Q: The target is the phage endodeoxyribonuclease RusA: MKVVIEIPDAHPLLSINRLMSEHWRTRQKSSKYWRKAGFESVKDLAPLEPPVTCDVYIYRPRAGRYDPGNYYPTAKAIIDGMVDAGILPDDSFEYLDGAHLHHGGIDRENPRLEIFFSLYERKK

The starting nanobody, numbered sequentially, is: DVQLVESGGGLVQPGGSLRLSCAASESISPFYLMAWYRQGPGEQRELVAVIFDSGTTKYADSVKGRFTISRDNAKNMVYLLMSNLRPEDTAVYYCNRDFGGPWGQGTQVTVSS

Predicted structure:
Amino acid sequence: MKVVIEIPDAHPLLSINRLMSEHWRTRQKSSKYWRKAGFESVKDLAPLEPPVTCDVYIYRPRAGRYDPGNYYPTAKAIIDGMVDAGILPDDSFEYLDGAHLHHGGIDRENPRLEIFFSLYERKK
Amino acid sequence: DVQLVESGGGLVQPGGSLRLSCAASESISPFYLMAWYRQGPGEQRELVAVIFDSGTTKYADSVKGRFTISRDNAKNMVYLLMSNLRPEDTAVYYCNRDFGGPWGQGTQVTVSS
Repeated sequence: MKVVIEIPDAHPLLSINRLMSEHWRTRQKSSKYWRKAGFESVKDLAPLEPPVTCDVYIYRPRAGRYDPGNYYPTAKAIIDGMVDAGILPDDSFEYLDGAHLHHGGIDRENPRLEIFFSLYERKK
Repeated sequence: DVQLVESGGGLVQPGGSLRLSCAASESISPFYLMAWYRQGPGEQRELVAVIFDSGTTKYADSVKGRFTISRDNAKNMVYLLMSNLRPEDTAVYYCNRDFGGPWGQGTQVTVSS
């Protein structure tokens, strides 16, 4: 399953660095936005069959060195919103492997997250 | 939901050390980022340290070089080793796997001469 979520100018990605430096109300507003975006992205979709792996690809408007994992707080908020919509029972390891963050590419006109859910084979 | 219980707080002199523990009710395995937060008297809750599933760590500037976050996935434990403690480190310390609530009771650290 593939889900696409746009990154608007008004709501930049929430990073670990921003969490450590920003006022808690700003962080809460950002987290709330991304949670709602996650909910809206899958609210009309059938539930997944767990367990699944979640991979997130980040498409940025400009080049530059960065660690994709630094945006884990955004991915977590989005997944929480998807769980709220019923795509999975919850985000525990029983149901979900991830999110795993990747550099997707550069796209000045359409910065976005591309989110993939695929079958996870759990080894005993 | 994962239940997290903080312990190991106490009263300590400036320059002293403490080790905080966070026990999880289920796996904190590689799909979760684990974190320590703190809230001082009359202050907002702030993120202090994070540890990624890869083992990579990040720290707030105010504690860098003095605090060490670690995790033991086999025991579902997260630790915060605090050294060279200062009065400004006085706070209730919280463990969290997500960047929001619900929060537990936390564990009080008091640094006083």

A: All structures and binding outcomes here are computed predictions, not measurements.

Q: Phe31→Tyr/Leu33→Ile/Asp98→Trp: good idea or bad idea for binding?

A: Bad idea; predicted binding drops. In the parent, Phe31 rests against the target's Asp97 and His100, Leu33 meets its Tyr72, and Asp98 grazes its Lys76. The variant cannot be placed reliably, so no single edit can be blamed.

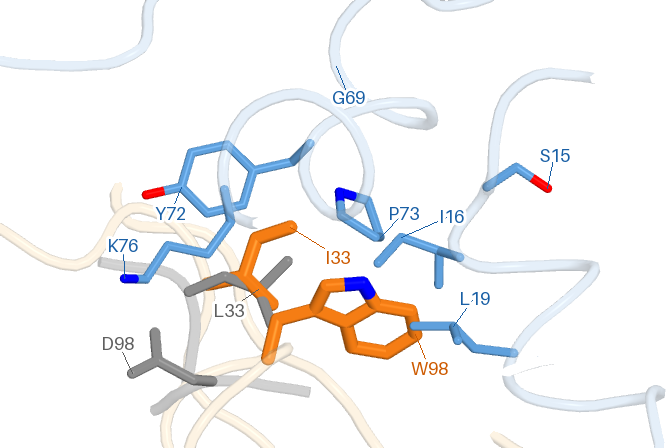
Asp98→Trp/Leu33→Ile overlaid on the parent's pose near target Tyr72 and Lys76, with old side chains gray, new ones orange and target residues blue. In every panel, a dashed line is a polar contact in that particular model; the text follows the consensus of the predictions, so the two can differ.

Q: Will Phe52→Leu/Lys58→Tyr let the binder engage the target more strongly?

A: Yes, far more strongly, by prediction. In CDR2, Leu52 keeps the target's Gly69 but lets go of Ile16. Lys58 touched only target Ile16, whereas Tyr58 also covers Met20 and Asn70. A broad ring plausibly suits this partly hydrophobic patch, though the edits came together. This becomes the parent.

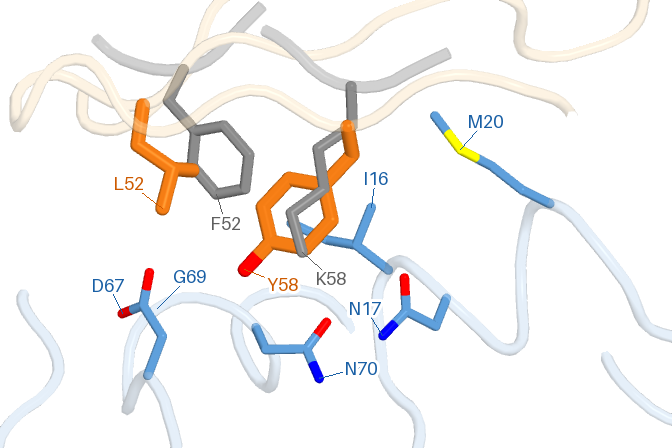
Lys58→Tyr/Phe52→Leu beside target Ile16, Met20, Gly69 and Asn70.

Q: Would the Tyr32→His/Arg97→Phe variant hurt the binder's grip?

A: No, predicted binding holds steady. His32 keeps target Tyr72, trades Leu101 for Gly98 and His100, and hydrogen-bonds to Gly98's backbone. Binder Arg97 only brushed target Phe93, and Phe97 finds no lasting partner. The parent stays.

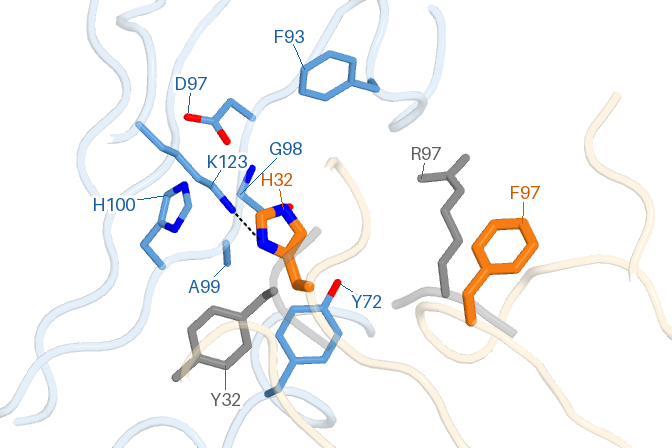
Tyr32→His/Arg97→Phe with target Tyr72, Phe93, Gly98 and His100.

Q: Is Val50→Tyr/Tyr58→Thr a good idea or a bad one?

A: Bad; predicted affinity falls sharply, and no dependable pose emerges. Both parent residues lie against target Ile16 and Met20. Tyrosine may crowd position 50, while threonine may be too short at 58.

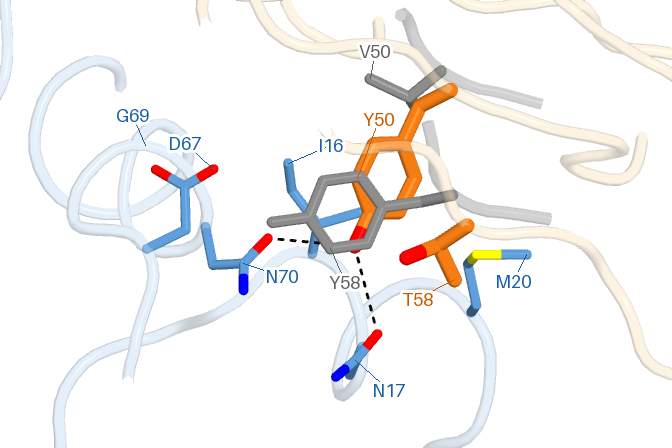
Tyr58→Thr/Val50→Tyr near target Ile16, Met20 and Asn70.

Q: Will Tyr58→Leu/Tyr59→Leu strengthen engagement?

A: No, modelled binding is far weaker. Leu58 keeps target Ile16 but loses Met20 and Asn70, and binder Val50 loses Met20 too. Position 59 skims Met20 either way. Binder Tyr32 gains a hydrogen bond to target Gly69's backbone, apparently too little to compensate.

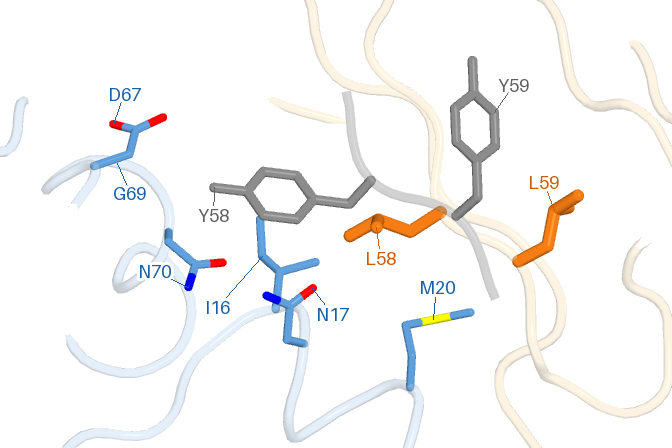
Tyr58→Leu/Tyr59→Leu near target Ile16, Met20 and Asn70.

Q: Would Pro30→Asp/Tyr58→Arg hurt the grip?

A: Yes, it is predicted to weaken greatly, with no trustworthy pose. The parent's Pro30 leans on target Phe93, and its Tyr58 on Ile16, Met20 and Asn70. Both edits bring charge to largely nonpolar contacts, which may be costly.

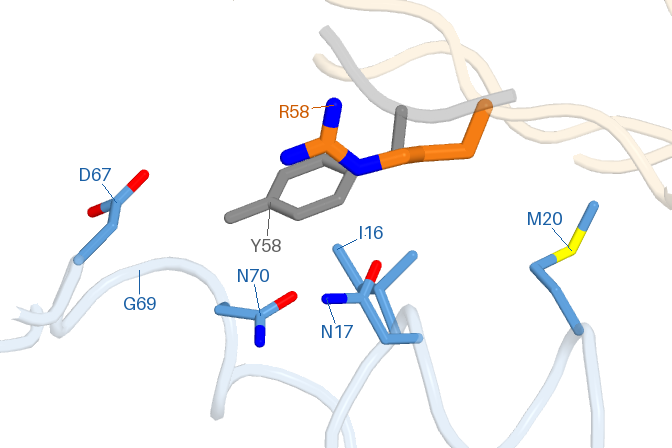
Tyr58→Arg near target Ile16, Met20 and Asn70.

Q: Tyr59→Ser/Phe99→Tyr: good or bad for binding?

A: Bad; computed affinity drops steeply. Phe99, in CDR3, nestles among target Ile16, Leu19, Tyr72 and Pro73, but Tyr99 meets Lys76 instead. The pose shifts, bringing binder Ala60 onto target Met20, which position 59 still only grazes. The added hydroxyl may be unwelcome in that hydrophobic site.

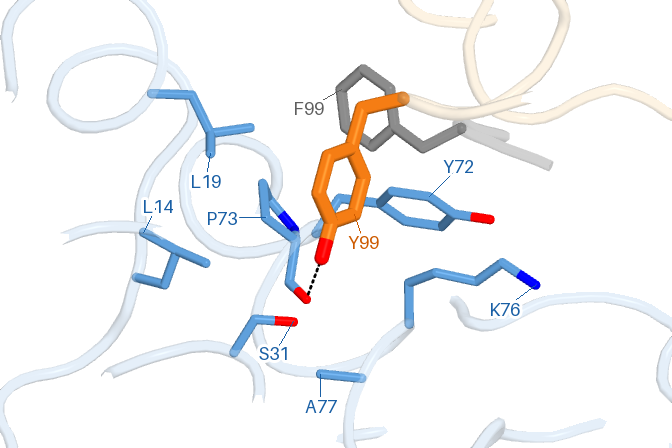
Phe99→Tyr with target Leu19, Tyr72, Pro73 and Lys76.

Q: Will Leu33→Tyr/Tyr59→Phe make the binder hold more strongly?

A: No, about as strongly, the prediction says. Tyr33 meets target Tyr72 as leucine did, and Phe59 remains marginal beside target Met20. Neither gains a partner, and the parent stays.

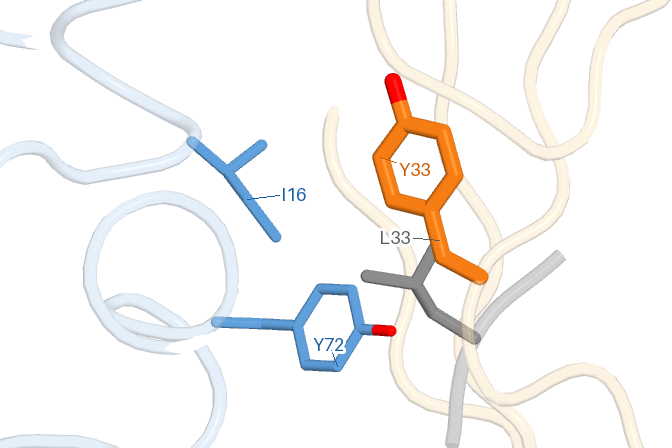
Leu33→Tyr beside target Ile16 and Tyr72.

Q: Would Tyr32→Trp/Tyr58→Asn harm binding?

A: Yes, predicted binding is much weaker. Trp32 keeps target Tyr72 and swaps Leu101 for Gly69. Asn58 retains target Ile16 and Met20 and hydrogen-bonds to Asn17, but loses Asn70. Binder Ser54 gains a hydrogen bond to target Asp67, while Leu33 and Val50 come away from target Tyr72 and Met20, respectively. The new polar bonds seem not to repay the lost packing.

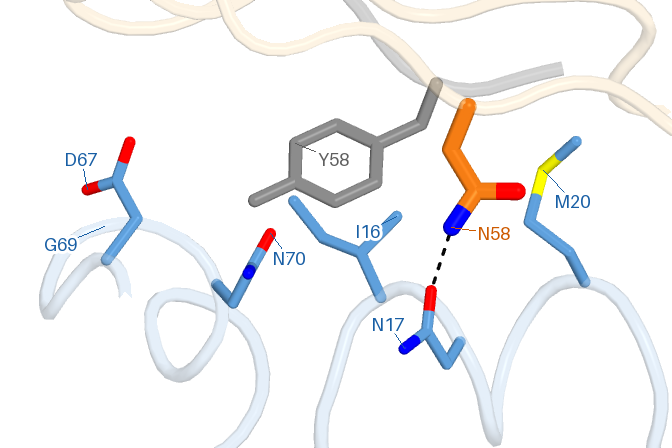
Tyr58→Asn with target Ile16, Asn17, Met20 and Asn70.

Q: Good idea or bad: Val50→Tyr/Phe99→Val?

A: Bad; expected binding falls a long way, and the pose is uncertain. Valine probably cannot span target Ile16, Leu19, Tyr72 and Pro73 as Phe99 does. Tyr50 also appeared in an earlier failure, so either edit could be responsible.

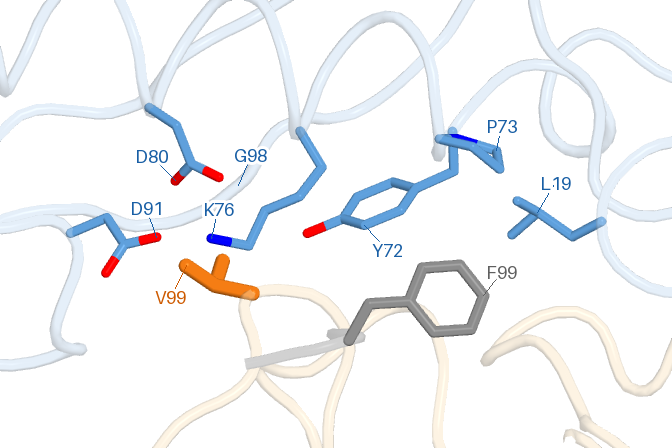
Phe99→Val overlaid on the parent's pose near target Leu19, Tyr72 and Pro73.

Q: Will Leu33→Phe/Tyr58→Ile tighten the interaction?

A: No, it is predicted to be far weaker, without a convincing pose. Position 33 has already accepted a ring against target Tyr72, so suspicion falls on losing Tyr58's coverage of target Ile16, Met20 and Asn70.

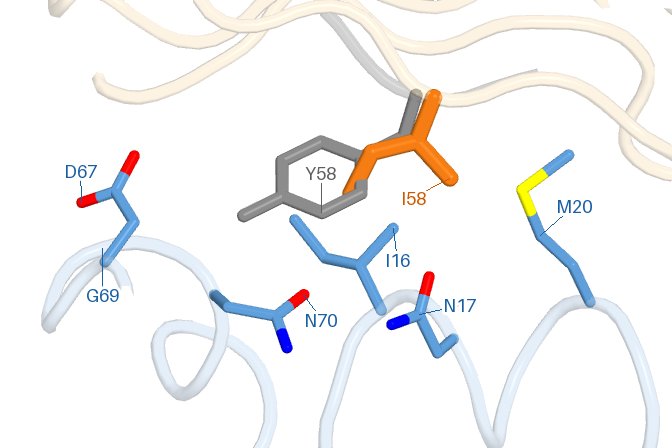
Tyr58→Ile near target Ile16, Met20 and Asn70.

Q: Would Val50→Ile/Tyr58→Leu loosen the grip?

A: Yes, severely, by prediction, and the binder finds no reliable placement. Both edits keep hydrophobic groups for target Ile16 and Met20, which suggests that shape matters here as well.

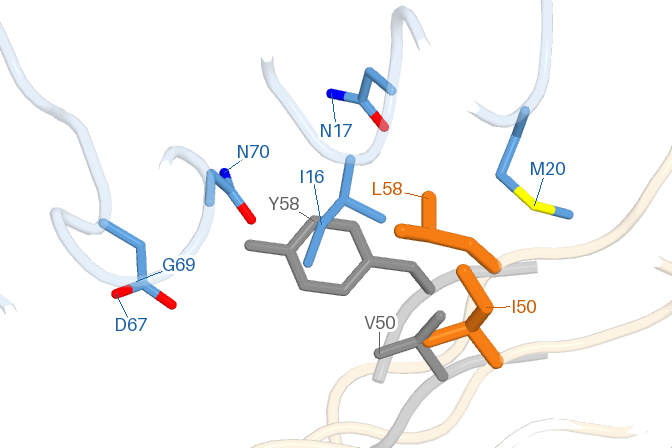
Tyr58→Leu/Val50→Ile near target Ile16 and Met20.

Q: Ile28→Thr/Ser29→Arg: good or bad idea?

A: Good idea; predicted affinity rises. Neither CDR1 position had a steady partner, and Thr28 still has none, but Arg29 reaches target Phe93. Arginine's length and flat charged tip can suit an aromatic neighbour. Binder Ser54 also gains a hydrogen bond to target Asp67. This is the new parent.

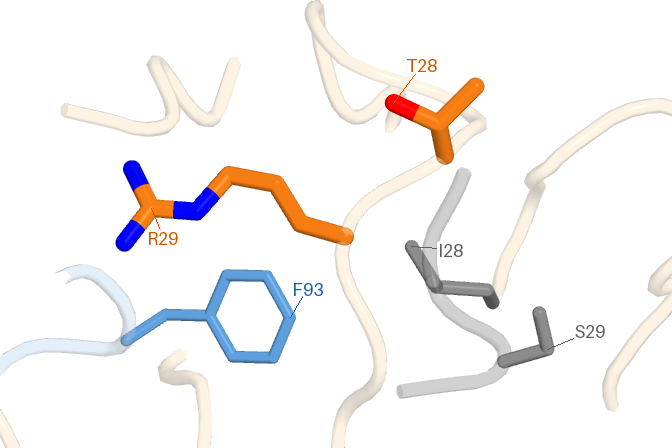
Ser29→Arg/Ile28→Thr near target Phe93, with the old binder overlaid on the new pose.

Q: Will Ser54→Arg/Thr56→Arg/Phe99→Met let it engage more strongly?

A: Yes, more strongly in the model. Ser54 and Thr56 both hydrogen-bonded to target Asp67; now Arg56 forms a salt bridge with it, and Arg54 has no steady contact. Met99 keeps target Leu19, Tyr72 and Pro73, losing Ile16. Binder Pro30 leaves target Phe93, but Asp1 and Val2 settle against the Ser92–Phe93 loop, Asp1 hydrogen-bonding to Phe93's backbone. The charge pairing may help, though no edit is isolated. This becomes the parent.

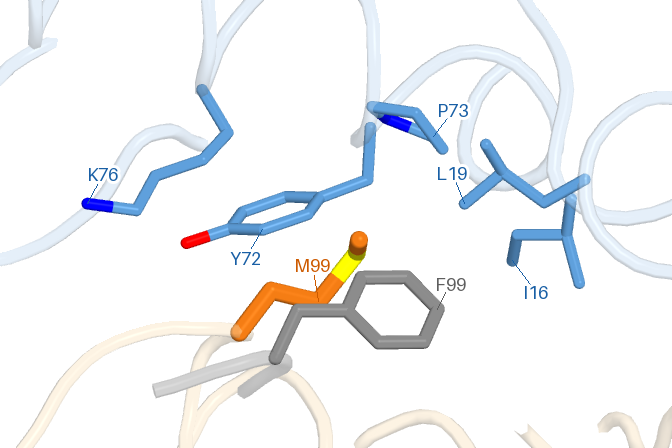
Phe99→Met among target Ile16, Leu19, Tyr72 and Pro73.

Q: Would Arg29→Met/Tyr58→Met hurt the grip?

A: Yes, predicted binding weakens greatly. In this parent, Arg29 lies against target Phe93 and Tyr120, forms a salt bridge with Asp97, and hydrogen-bonds to the Phe93 and Leu96 backbones. Met29 keeps only Tyr120. Met58 retains target Ile16, Asn17 and Met20 but loses Asn70 and tyrosine's hydrogen bond to Asp67. The binder's N-terminus also lets go. Gains elsewhere, including binder Gln44 against target Trp24, apparently cannot replace those polar anchors.

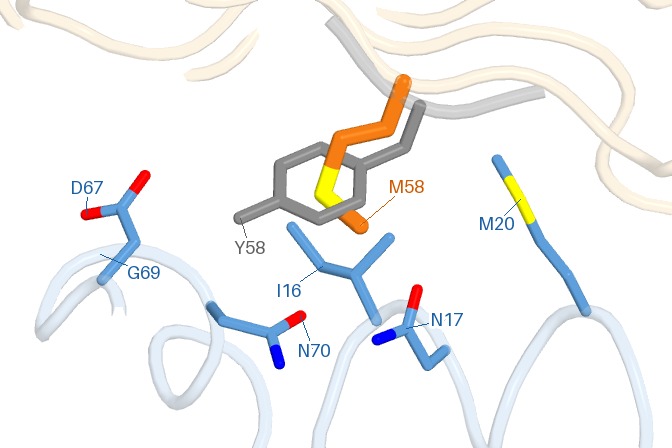
Tyr58→Met with target Ile16, Met20, Asp67 and Asn70.

Q: Is Arg97→Ser/Asp98→Glu good or bad for binding?

A: Bad; computed affinity plunges. Arg97 rested on target Phe93, whereas Ser97 merely brushes Tyr72. Asp98 had a backbone hydrogen bond with target Tyr72; the longer Glu98 sits near target Asp91, probably causing repulsion. Binder Asp1 and Arg29 also lose their bonds to target Phe93's backbone.

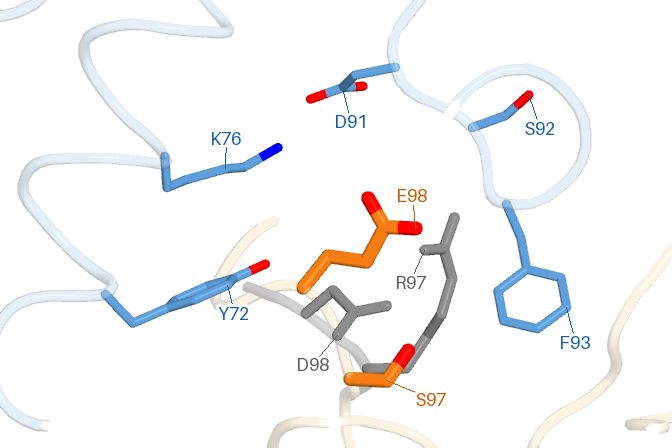
Asp98→Glu/Arg97→Ser near target Tyr72, Asp91 and Phe93.

Q: Will Leu33→Val/Asp98→Val strengthen the hold?

A: No, it is predicted to be far weaker. Both valines touch target Tyr72, but position 98's hydrogen bond to it disappears. Binder Met99 gains target Ala77, while Asp1 leaves the Ser92–Phe93 loop and Tyr32 loses target Leu101. The damage may therefore extend beyond the edited sites.

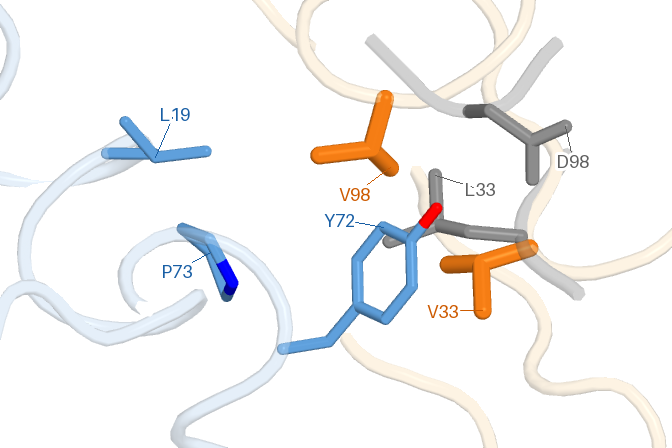
Asp98→Val/Leu33→Val near target Tyr72, with the old binder overlaid on the new pose.

Q: Which candidate is best overall?

A: The one carrying Ile28→Thr/Ser29→Arg/Phe52→Leu/Ser54→Arg/Thr56→Arg/Lys58→Tyr/Phe99→Met. It has a confidently modelled interface and is predicted to bind far better than the start.

Its sequence is: DVQLVESGGGLVQPGGSLRLSCAASESTRPFYLMAWYRQGPGEQRELVAVILDRGRTYYADSVKGRFTISRDNAKNMVYLLMSNLRPEDTAVYYCNRDMGGPWGQGTQVTVSS

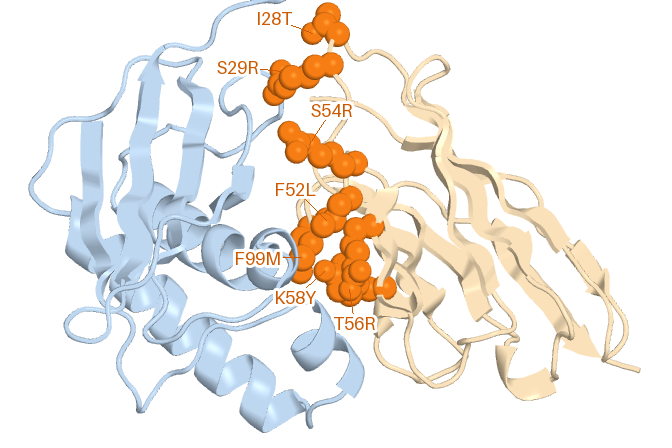
The final complex, with the target pale blue, the binder pale orange and side chains differing from the start as orange spheres.

Q: What does this target want from a binder?

A: The predictions favor hydrophobic coverage of its helices, flanked by polar anchors on its loops. Binder Tyr58 spans target Ile16, Met20 and Asn70 and hydrogen-bonds to Asp67, with Val50 and Leu47 also covering Met20. Binder position 99 suits methionine or phenylalanine against target Leu19, Tyr72 and Pro73, while Tyr32 and Leu33 flank Tyr72. Arginines at binder positions 29 and 56 pair with target Asp97 and Asp67, respectively, and Arg29, Arg97 and the N-terminus gather around target Phe93.

The predictions argue against replacing binder Tyr58 or Asp98, enlarging Val50, putting tyrosine or valine at 99, or bringing negative charge near target Asp91. Every candidate combined edits, so these individual preferences remain inferences.